# Fitting a Nanobody to a Greasy Groove Ringed by Polar Loops

How does one small protein grip a surface that is greasy in some places, acidic in others, and edged with loops whose backbone is open to hydrogen bonding? Greasy patches favor snug, nonpolar side chains. Acids favor positive charge. Exposed backbone favors polar side chains that can reach it. A binder here has to meet all three demands at once.

The target is a bacterial Peptidase A2 domain-containing protein, and the sequence shown may be one domain of it. The binder is a nanobody. All structures and binding outcomes below come from a prediction model; none was measured in a laboratory.

Target sequence: MQFIEHDGLIFIPITLGYNSKSYQVTDCILDTGSAGTIIDVDLIGFNPKIPGILKRLHGIGGHQDVVAQQVDFIKIENCRLENILVEFGDLKNSYGIKGILGTNLLRFMNFYLNFNQREIEFFFNE

Starting binder sequence: QVQLVESGGGLVQAGDSLRLSCAASGRTISPIAMGWFRQAPGKERERVASISWINGKTDYADSVKGRFTISRDNAKRTLYLQMNTLKPEDTAVYYCAAARTLYTEYWGQGTQVTVSS

A model of the two together, with the target as the first chain:
């Protein structure tokens, strides 16, 4: 698939299955330096009644509360992953980003990056 | 190893201006955001201003709105804080900070700004 590179960061689209609905998140940062996966809360119909864990983040954009919930699935190209914990918080107003894909998700895939062609390919684990 | 290095602090009179700079020492970083914090003696560290590295969106503490301006130079990977109309209550150690992700932050050692009446 094609990726967007901006200021040394790689952006890819995902499909998020949440609360029996499907959402396209077009610009997620691929970040092997992050342990967790975070999606902007305003991109989905957030349901606080789904069991979750409340966390407080202290960052450059200020303090905020985030809620970690297990989502229905995350899909990247033809790779579908279930049982992924996703944190929902304010990424858009604080940083102008839609999501960060961390190693809790990425560890289940192999992928190749081609910077000359702006291409990334995802494979099942070998 | 990455270190953030602040410069431009000093002693000035009320009403004066100062410009703080922050640059990375060592490896280049690709942050998602950078900001300025300050800590006066006996007070908690407070956020002064922030800028997204992604879309350039800025945010300011109410106490500095209209007087301070945060900016970046992408080519030099340098963060600036222009401080105009300085007041004695702006006296603090000013820290530069950067986040590569929401969970990783880098801090500078700080630069003293002292504003006399």
């Amino acid at each position: 698939m094609q990726f967007i590179e901006h200021d040394g960061l790689i952006f890819i689209p995902i499909t998020l299955g949440y609360n029996s609905k499907s959402y396209q998140v077009t610009d997620c940062i691929l970040d092997t330096g992050s342990a967790g996966t975070i999606i902007d809360v305003d991109l989905i119909g957030f349901n606080p009644k789904i069991p979750g864990i409340l966390k407080r983040l202290h960052g450059i954009g200020g303090h905020q509360d985030v809620v970690a919930q297990q989502v229905d699935f995350i899909k990247i190209e033809n790779c579908r992953l279930e049982n992924i914990l996703v944190e929902f918080g304010d990424l858009k107003n604080s940083y102008g980003i839609k999501g960060i894909l961390g190693t809790n998700l990425l560890r289940f895939m192999n992928f190749y990056l081609n910077f000359n062609q702006r291409e990334i390919e995802f494979f099942f684990n070998e | 190893q990455v270190q953030l290095v602040e410069s431009g602090g000093g002693l000035v009179q009320a009403g004066d201006s100062l410009r703080l700079s922050c640059a990375a020492s060592g490896r280049t970083i690709s942050p998602i955001a950078m900001g300025w914090f300050r800590q006066a003696p006996g007070k908690e560290r407070e956020r002064v201003a922030s800028i997204s590295w992604i879309n350039g969106k800025t945010d300011y503490a109410d106490s500095v709105k209209g007087r301070f301006t945060i900016s970046r130079d992408n080519a030099k990977r340098t963060l600036y804080l222009q401080m105009n109309t300085l007041k004695p209550e702006d006296t603090a150690v000013y820290y530069c900070a950067a986040a590569r992700t929401l969970y990783t932050e880098y801090w500078g050692q700080g630069t003293q700004v002292t504003v006399s009446s």

Numbering is sequential along each chain, not an antibody scheme. On the target, I38, L57 and I100 are greasy, as are L9, F11 and I97. D7, D31 and E87 are acidic, and Y95 sits in a loop running from L91 to I97. Each candidate is compared with the best design so far.

## The tip of CDR3

Would you expect L102P to help this binder engage the target?

Prediction: Yes, it should help, by a large margin. In the starting binder, L102 packs against target residues I38, L57, L91 and Y95; P102 keeps only Y95. Elsewhere, binder R100 gains a hydrogen bond to the backbone of G33, and K57 gains one to N93. Since direct contacts shrink, the benefit may come from proline's rigidity holding the loop in a favorable shape. P102 is carried forward.

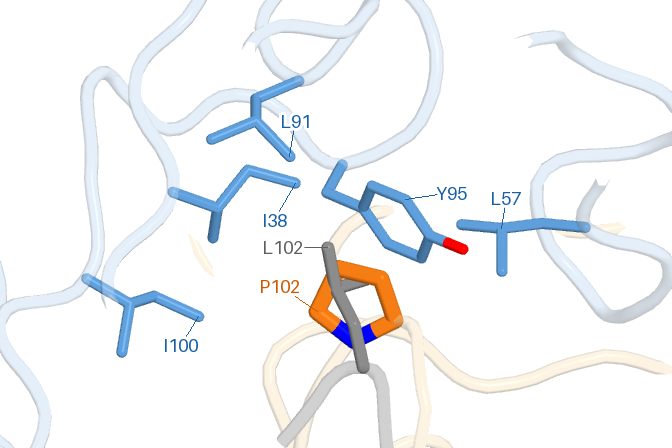
Close-up of L102P, with the old side chain gray, the new one orange, and target residues I38, L57, L91, Y95 and I100 blue. Throughout, dashed lines are the polar contacts of just the one model drawn; the discussion ignores those that don't recur across predictions.

Estimate whether T101D improves, impairs, or maintains binding.

Prediction: Likely maintains. T101, also in CDR3, packs on target I100. D101 instead lies near D31, another negative charge, while R100 loses its bond to the G33 backbone and Y103 loses its packing on I38. These changes look unfavorable, so the contacts don't explain the level result. T101 stays.

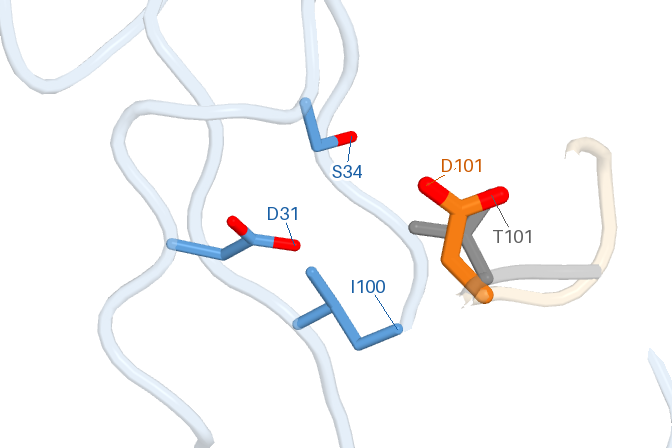
Close-up of T101D, with target residues D31, S34 and I100.

## CDR2 along the strands and the Y95 loop

Determine whether the W53D, K57S variant retains, exceeds, or falls short of the binding of the best design so far.

Prediction: It falls far short. W53 only grazes target H6 and D7, and D53 does the same. K57 hydrogen-bonds to N93, whereas S57 makes only slight contact there, plausibly because serine is too short. I54 also loses F11, though S52 gains packing on Y95. The swaps came together, so their shares of the predicted loss can't be separated. Neither is kept.

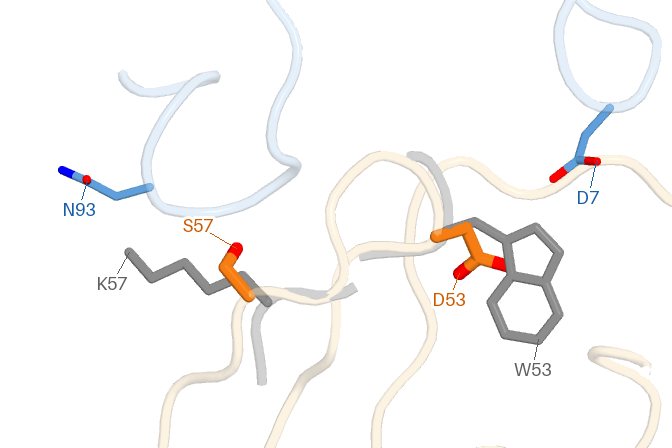
Close-up of W53D and K57S, with target residues D7 and N93.

Would you expect S52E with E105S to help this binder engage the target?

Prediction: No, the pair should hinder engagement severely. In the best design so far, S52 hydrogen-bonds to the backbone of Y95, while E105 in CDR3 packs on G59 and hydrogen-bonds to the backbone of I60. The variant's placement is too uncertain to read new contacts. One plausible factor is that serine is too short to replace E105's reach, but the pair can't be untangled. Both swaps are dropped.

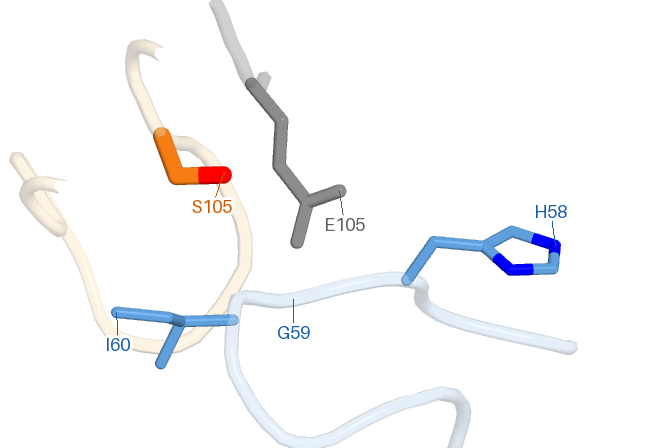
Close-up of E105S, with target residues H58, G59 and I60.

Estimate whether S52Q improves, impairs, or maintains binding.

Prediction: Likely improves. S52 has one hydrogen bond, to the backbone of Y95. Q52 bonds to the backbone of both N93 and G96 and packs on S94 and Y95. That outweighs some losses in the model, including R47's bond to the I60 backbone and I54's packing on I97. Glutamine's longer, uncharged polar side chain probably suits this exposed loop. Q52 is carried forward.

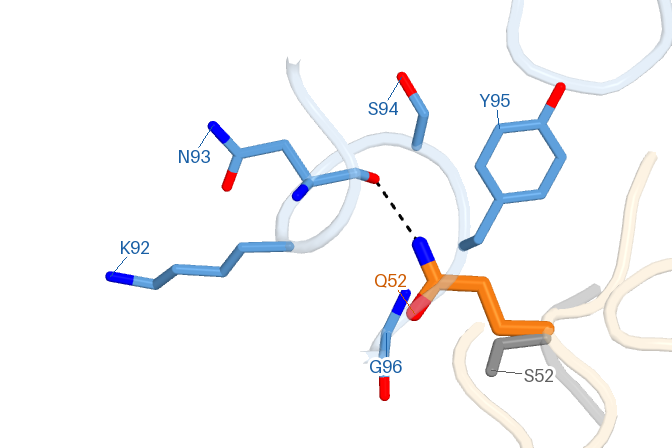
Close-up of S52Q, with target residues K92, N93, S94, Y95 and G96.

Determine whether the S30G, Q52A variant retains, exceeds, or falls short of the binding of the best design so far.

Prediction: It falls short. S30, in CDR1, hydrogen-bonds to the backbone of D7 and packs on L9; G30 merely brushes L9. Q52 gives up both backbone bonds, and A52 keeps only packing on Y95. Neither glycine nor alanine has a polar side chain to replace what is lost, a likely reason for the drop, though the two effects remain mixed. Both original residues stay.

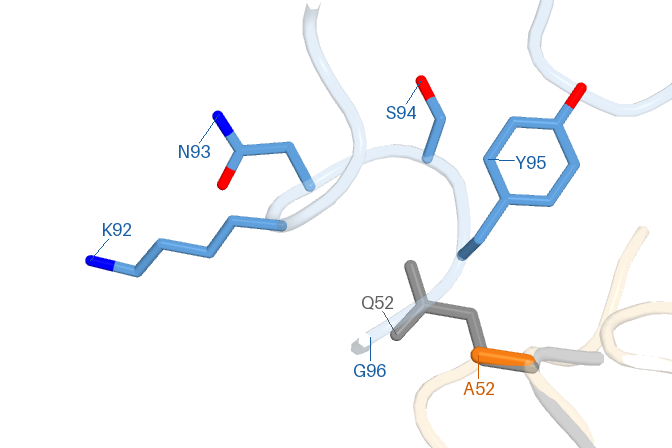
Close-up of Q52A, with target residues K92, N93, S94, Y95 and G96.

Would you expect S50M with I54L to help this binder engage the target?

Prediction: Yes, the pair should help. S50 lightly touches I60, and M50 lightly touches I60, G61 and S94. The clearer change is at 54: isoleucine has only loose contact with H6, L9, F11 and I97, while L54 packs firmly on H6, D7, L9 and F11. Better greasy packing is a reasonable explanation, but no candidate tests either swap alone. M50 and L54 are both carried forward.

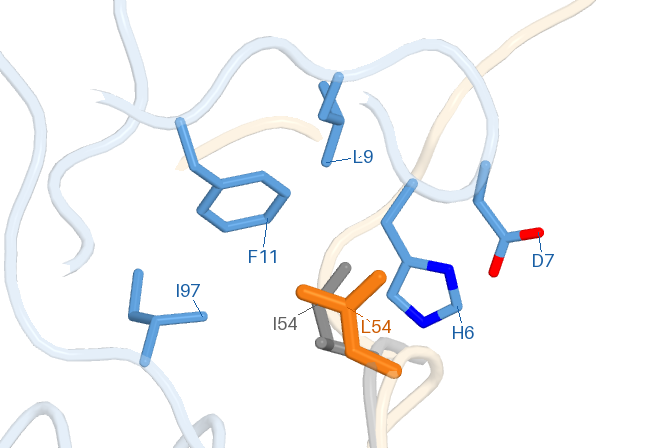
Close-up of I54L, with target residues H6, D7, L9, F11 and I97.

## CDR3 and CDR1 around Y95

Estimate whether P102I improves, impairs, or maintains binding.

Prediction: Likely impairs. P102 packs only on Y95, while I102 reaches I38, L57, L91 and Y95. Yet R100 loses its bond to and packing on G33, and Y103 loses I38. As with the original leucine, more greasy contact at 102 doesn't bring better predicted binding, which fits the idea that proline helps through loop shape. P102 stays.

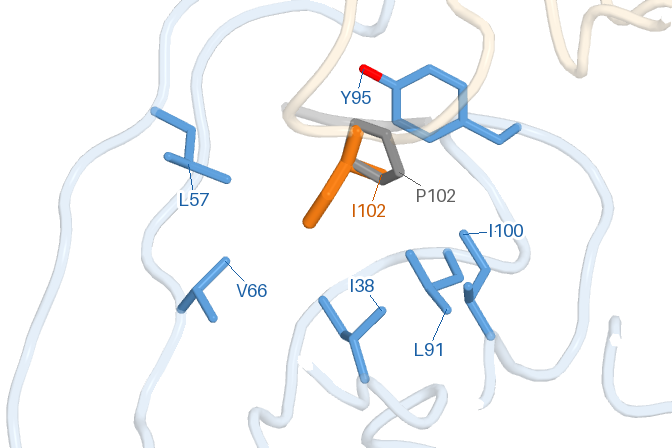
Close-up of P102I, with target residues I38, L57, V66, L91, Y95 and I100.

Determine whether the A33F variant retains, exceeds, or falls short of the binding of the best design so far.

Prediction: It falls far short. A33, in CDR1, packs on Y95. F33 does too, and adds I60. In exchange, R47 loses its bond to the I60 backbone and R100 loses its contacts with G33. Phenylalanine is much larger than alanine, so it probably crowds its neighbors out of place. A33 stays.

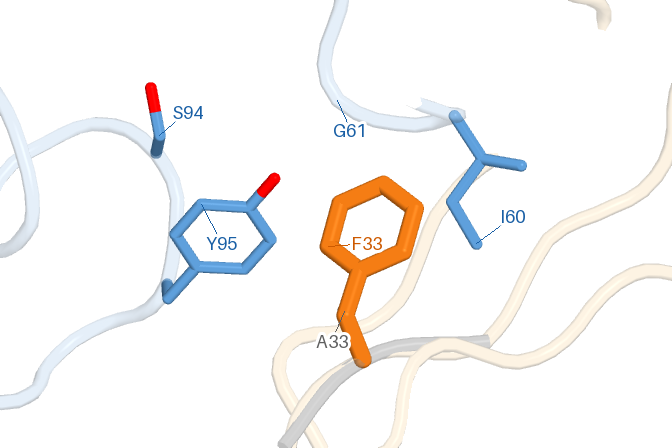
Close-up of A33F, with target residues I60, G61, S94 and Y95.

Would you expect P31G to help this binder engage the target?

Prediction: No, it should hinder engagement. P31, in CDR1, has no steady contact with the target, and G31 only brushes L9. The losses lie elsewhere: L54 no longer packs on D7, and R100 releases G33. Glycine is far more flexible than proline, so a looser CDR1 is a possible cause. P31 stays.

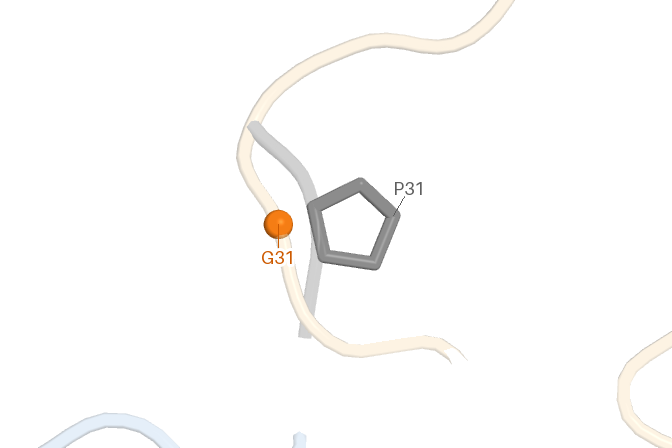
Close-up of P31G, where no target residue is close enough to be drawn.

## CDR3 from base to tip

Estimate whether E105Y improves, impairs, or maintains binding.

Prediction: Likely impairs. E105 packs on G59 and I60 and hydrogen-bonds to the backbone of I60. Y105 keeps all of this and adds a hydrogen bond to Y95, while Q52 regains packing on S94. On contacts alone the candidate looks at least as good, so they don't explain the predicted drop. E105 stays.

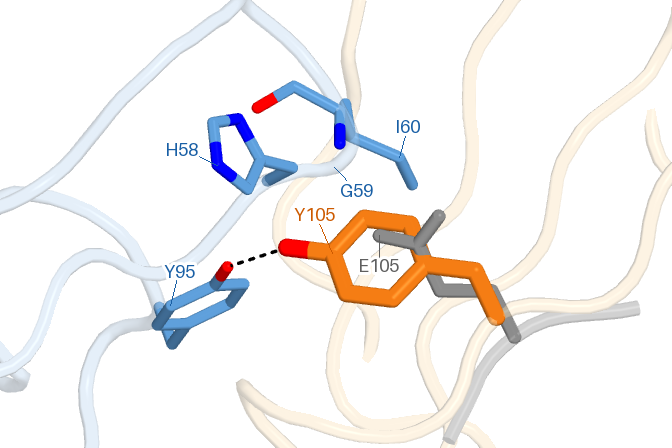
Close-up of E105Y, with target residues H58, G59, I60 and Y95.

Determine whether the N55D, T101Y variant retains, exceeds, or falls short of the binding of the best design so far.

Prediction: It falls far short. N55, in CDR2, grazes G96, and so does D55. T101 packs on I100, while Y101 packs on S34, I38 and I100 and hydrogen-bonds to E87. Meanwhile A97 loses I60 and R100 loses G33. The bulk of tyrosine may disturb the loop, but the paired swap leaves that unproven. Neither is kept.

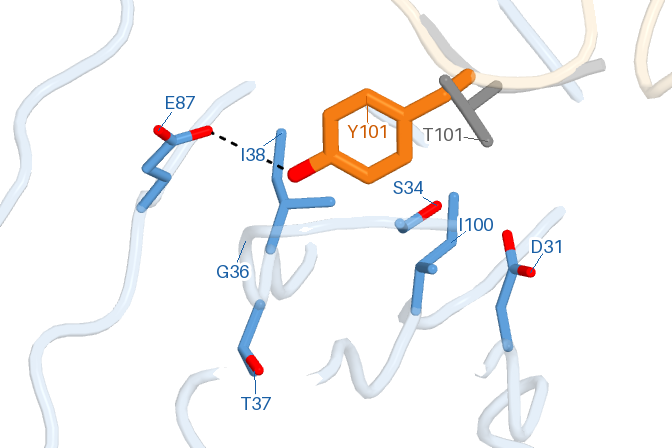
Close-up of T101Y, with target residues D31, S34, G36, T37, I38, E87 and I100.

Would you expect R100K to help this binder engage the target?

Prediction: No, engagement seems unaffected. R100 forms a salt bridge with D31, hydrogen-bonds to the backbone of G33 and packs on G33. K100 keeps only the salt bridge. Positive charge facing D31 therefore seems to matter more here than the extra contacts with G33. With no predicted gain, R100 stays.

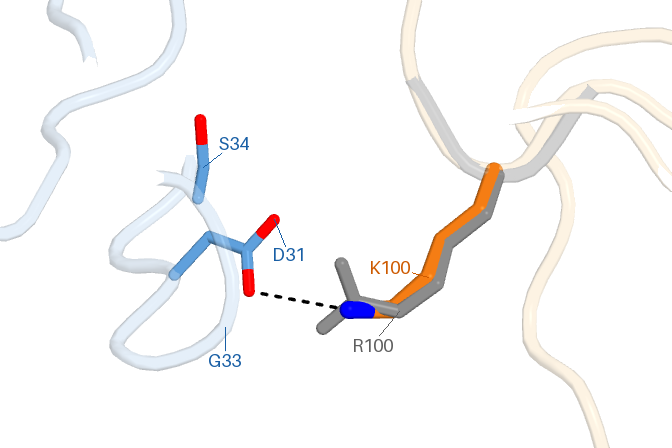
Close-up of R100K, with target residues D31, G33 and S34.

Estimate whether T101I with P102I improves, impairs, or maintains binding.

Prediction: Likely impairs, and badly. I101 packs on S34 as well as I100, and I102 packs on I38, L91 and Y95 where P102 has only Y95. Against those gains, A97 loses I60 and R100 loses G33. P102I was already predicted to be harmful alone, probably through the loss of proline's rigidity, and T101I does not rescue it. Both original residues stay.

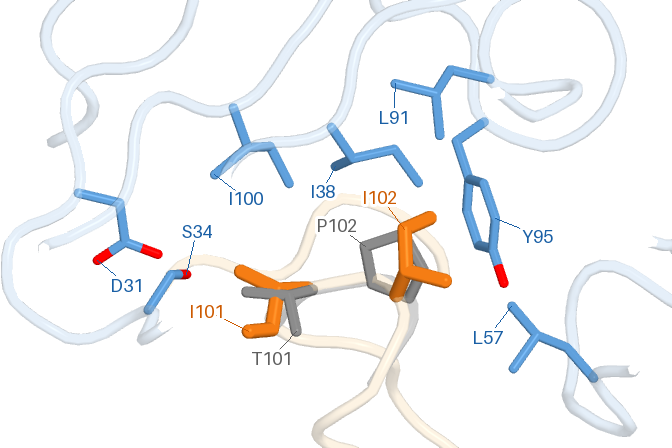
Close-up of T101I and P102I, with target residues D31, S34, I38, L57, L91, Y95 and I100.

## CDR1 and the charge facing D31

Determine whether the I32T variant retains, exceeds, or falls short of the binding of the best design so far.

Prediction: It falls short. I32, in CDR1, packs on Y95 and I97, and T32 still touches both. But R47 loses the I60 backbone, Q52 loses the G96 backbone and R100 loses the G33 backbone. Threonine is more polar than isoleucine, so it probably suits this greasy contact less well. I32 stays.

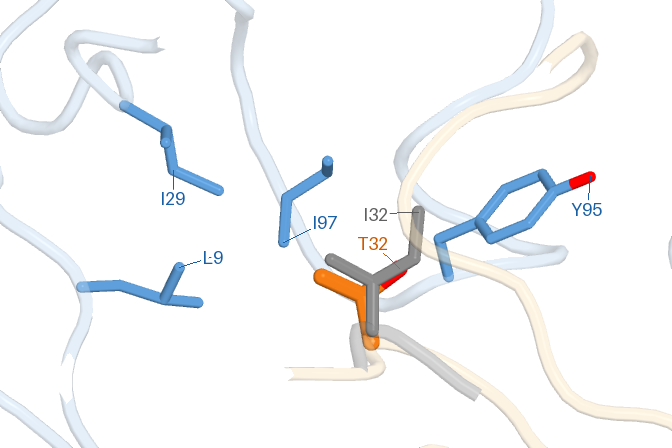
Close-up of I32T, with target residues L9, I29, Y95 and I97.

Would you expect I32R with R100I to help this binder engage the target?

Prediction: No, the pair should hinder engagement severely. The best design so far has I32 on Y95 and I97, and R100 paired with D31. The variant has no reliable modelled placement, so its new contacts can't be read. Isoleucine has no charge to offer D31, a likely part of the problem, but the two swaps can't be separated. Neither is kept.

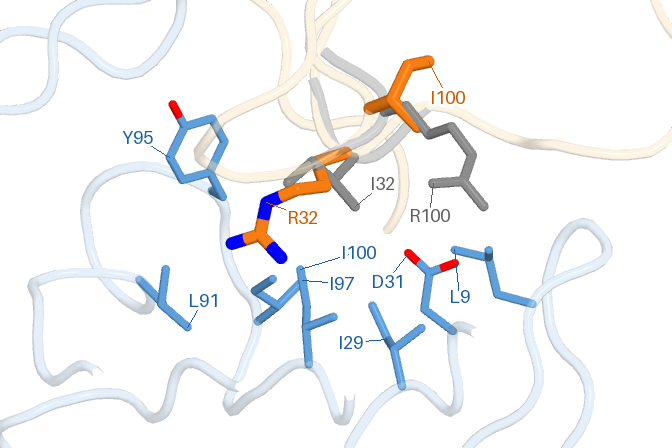
Close-up of I32R and R100I, with the variant laid onto the earlier design's pose and target residues L9, I29, D31, L91, Y95, I97 and I100.

## The design that emerges

The overall best design carries S50M, S52Q, I54L and L102P, and is predicted to bind far better than the starting binder.

Final binder sequence: QVQLVESGGGLVQAGDSLRLSCAASGRTISPIAMGWFRQAPGKERERVAMIQWLNGKTDYADSVKGRFTISRDNAKRTLYLQMNTLKPEDTAVYYCAAARTPYTEYWGQGTQVTVSS

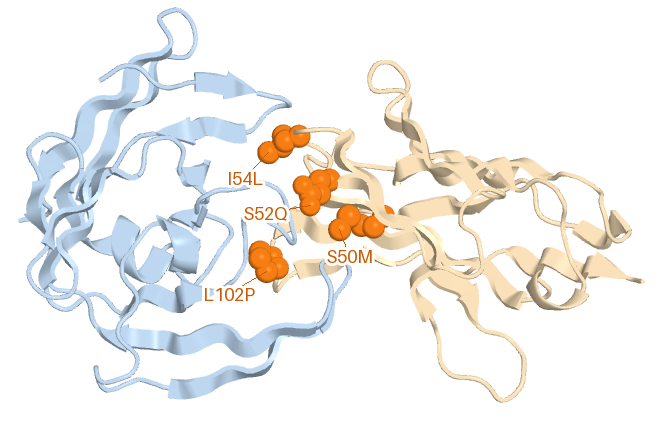
The whole final complex, with the target pale blue, the binder pale orange, and side chains that differ from the start shown as orange spheres.

## What this target wants from a binder

The predictions favor proline at 102, where both leucine and isoleucine touch more of the target yet fare worse. At 52, they favor a long, uncharged polar side chain that reaches the backbone of the Y95 loop. Leucine at 54 suits the greasy patch around L9 and F11, though its benefit was seen only together with M50.

Position 100 wants positive charge facing D31, and arginine and lysine are predicted to serve equally well. Position 32 wants a greasy side chain against Y95 and I97, and position 33 a small one. Glutamate is favored at 105, for reasons the contacts leave open. Position 101 tolerates threonine or aspartate; larger residues there appeared only in poor pairs, so their own effect is uncertain.

The predictions advise against bulk at 33 and glycine at 31. They also give reason for caution about losing K57 or S30, although each was changed only alongside another residue. Above all, counting contacts is not enough: several candidates gain them at the swapped position and are still predicted to bind worse.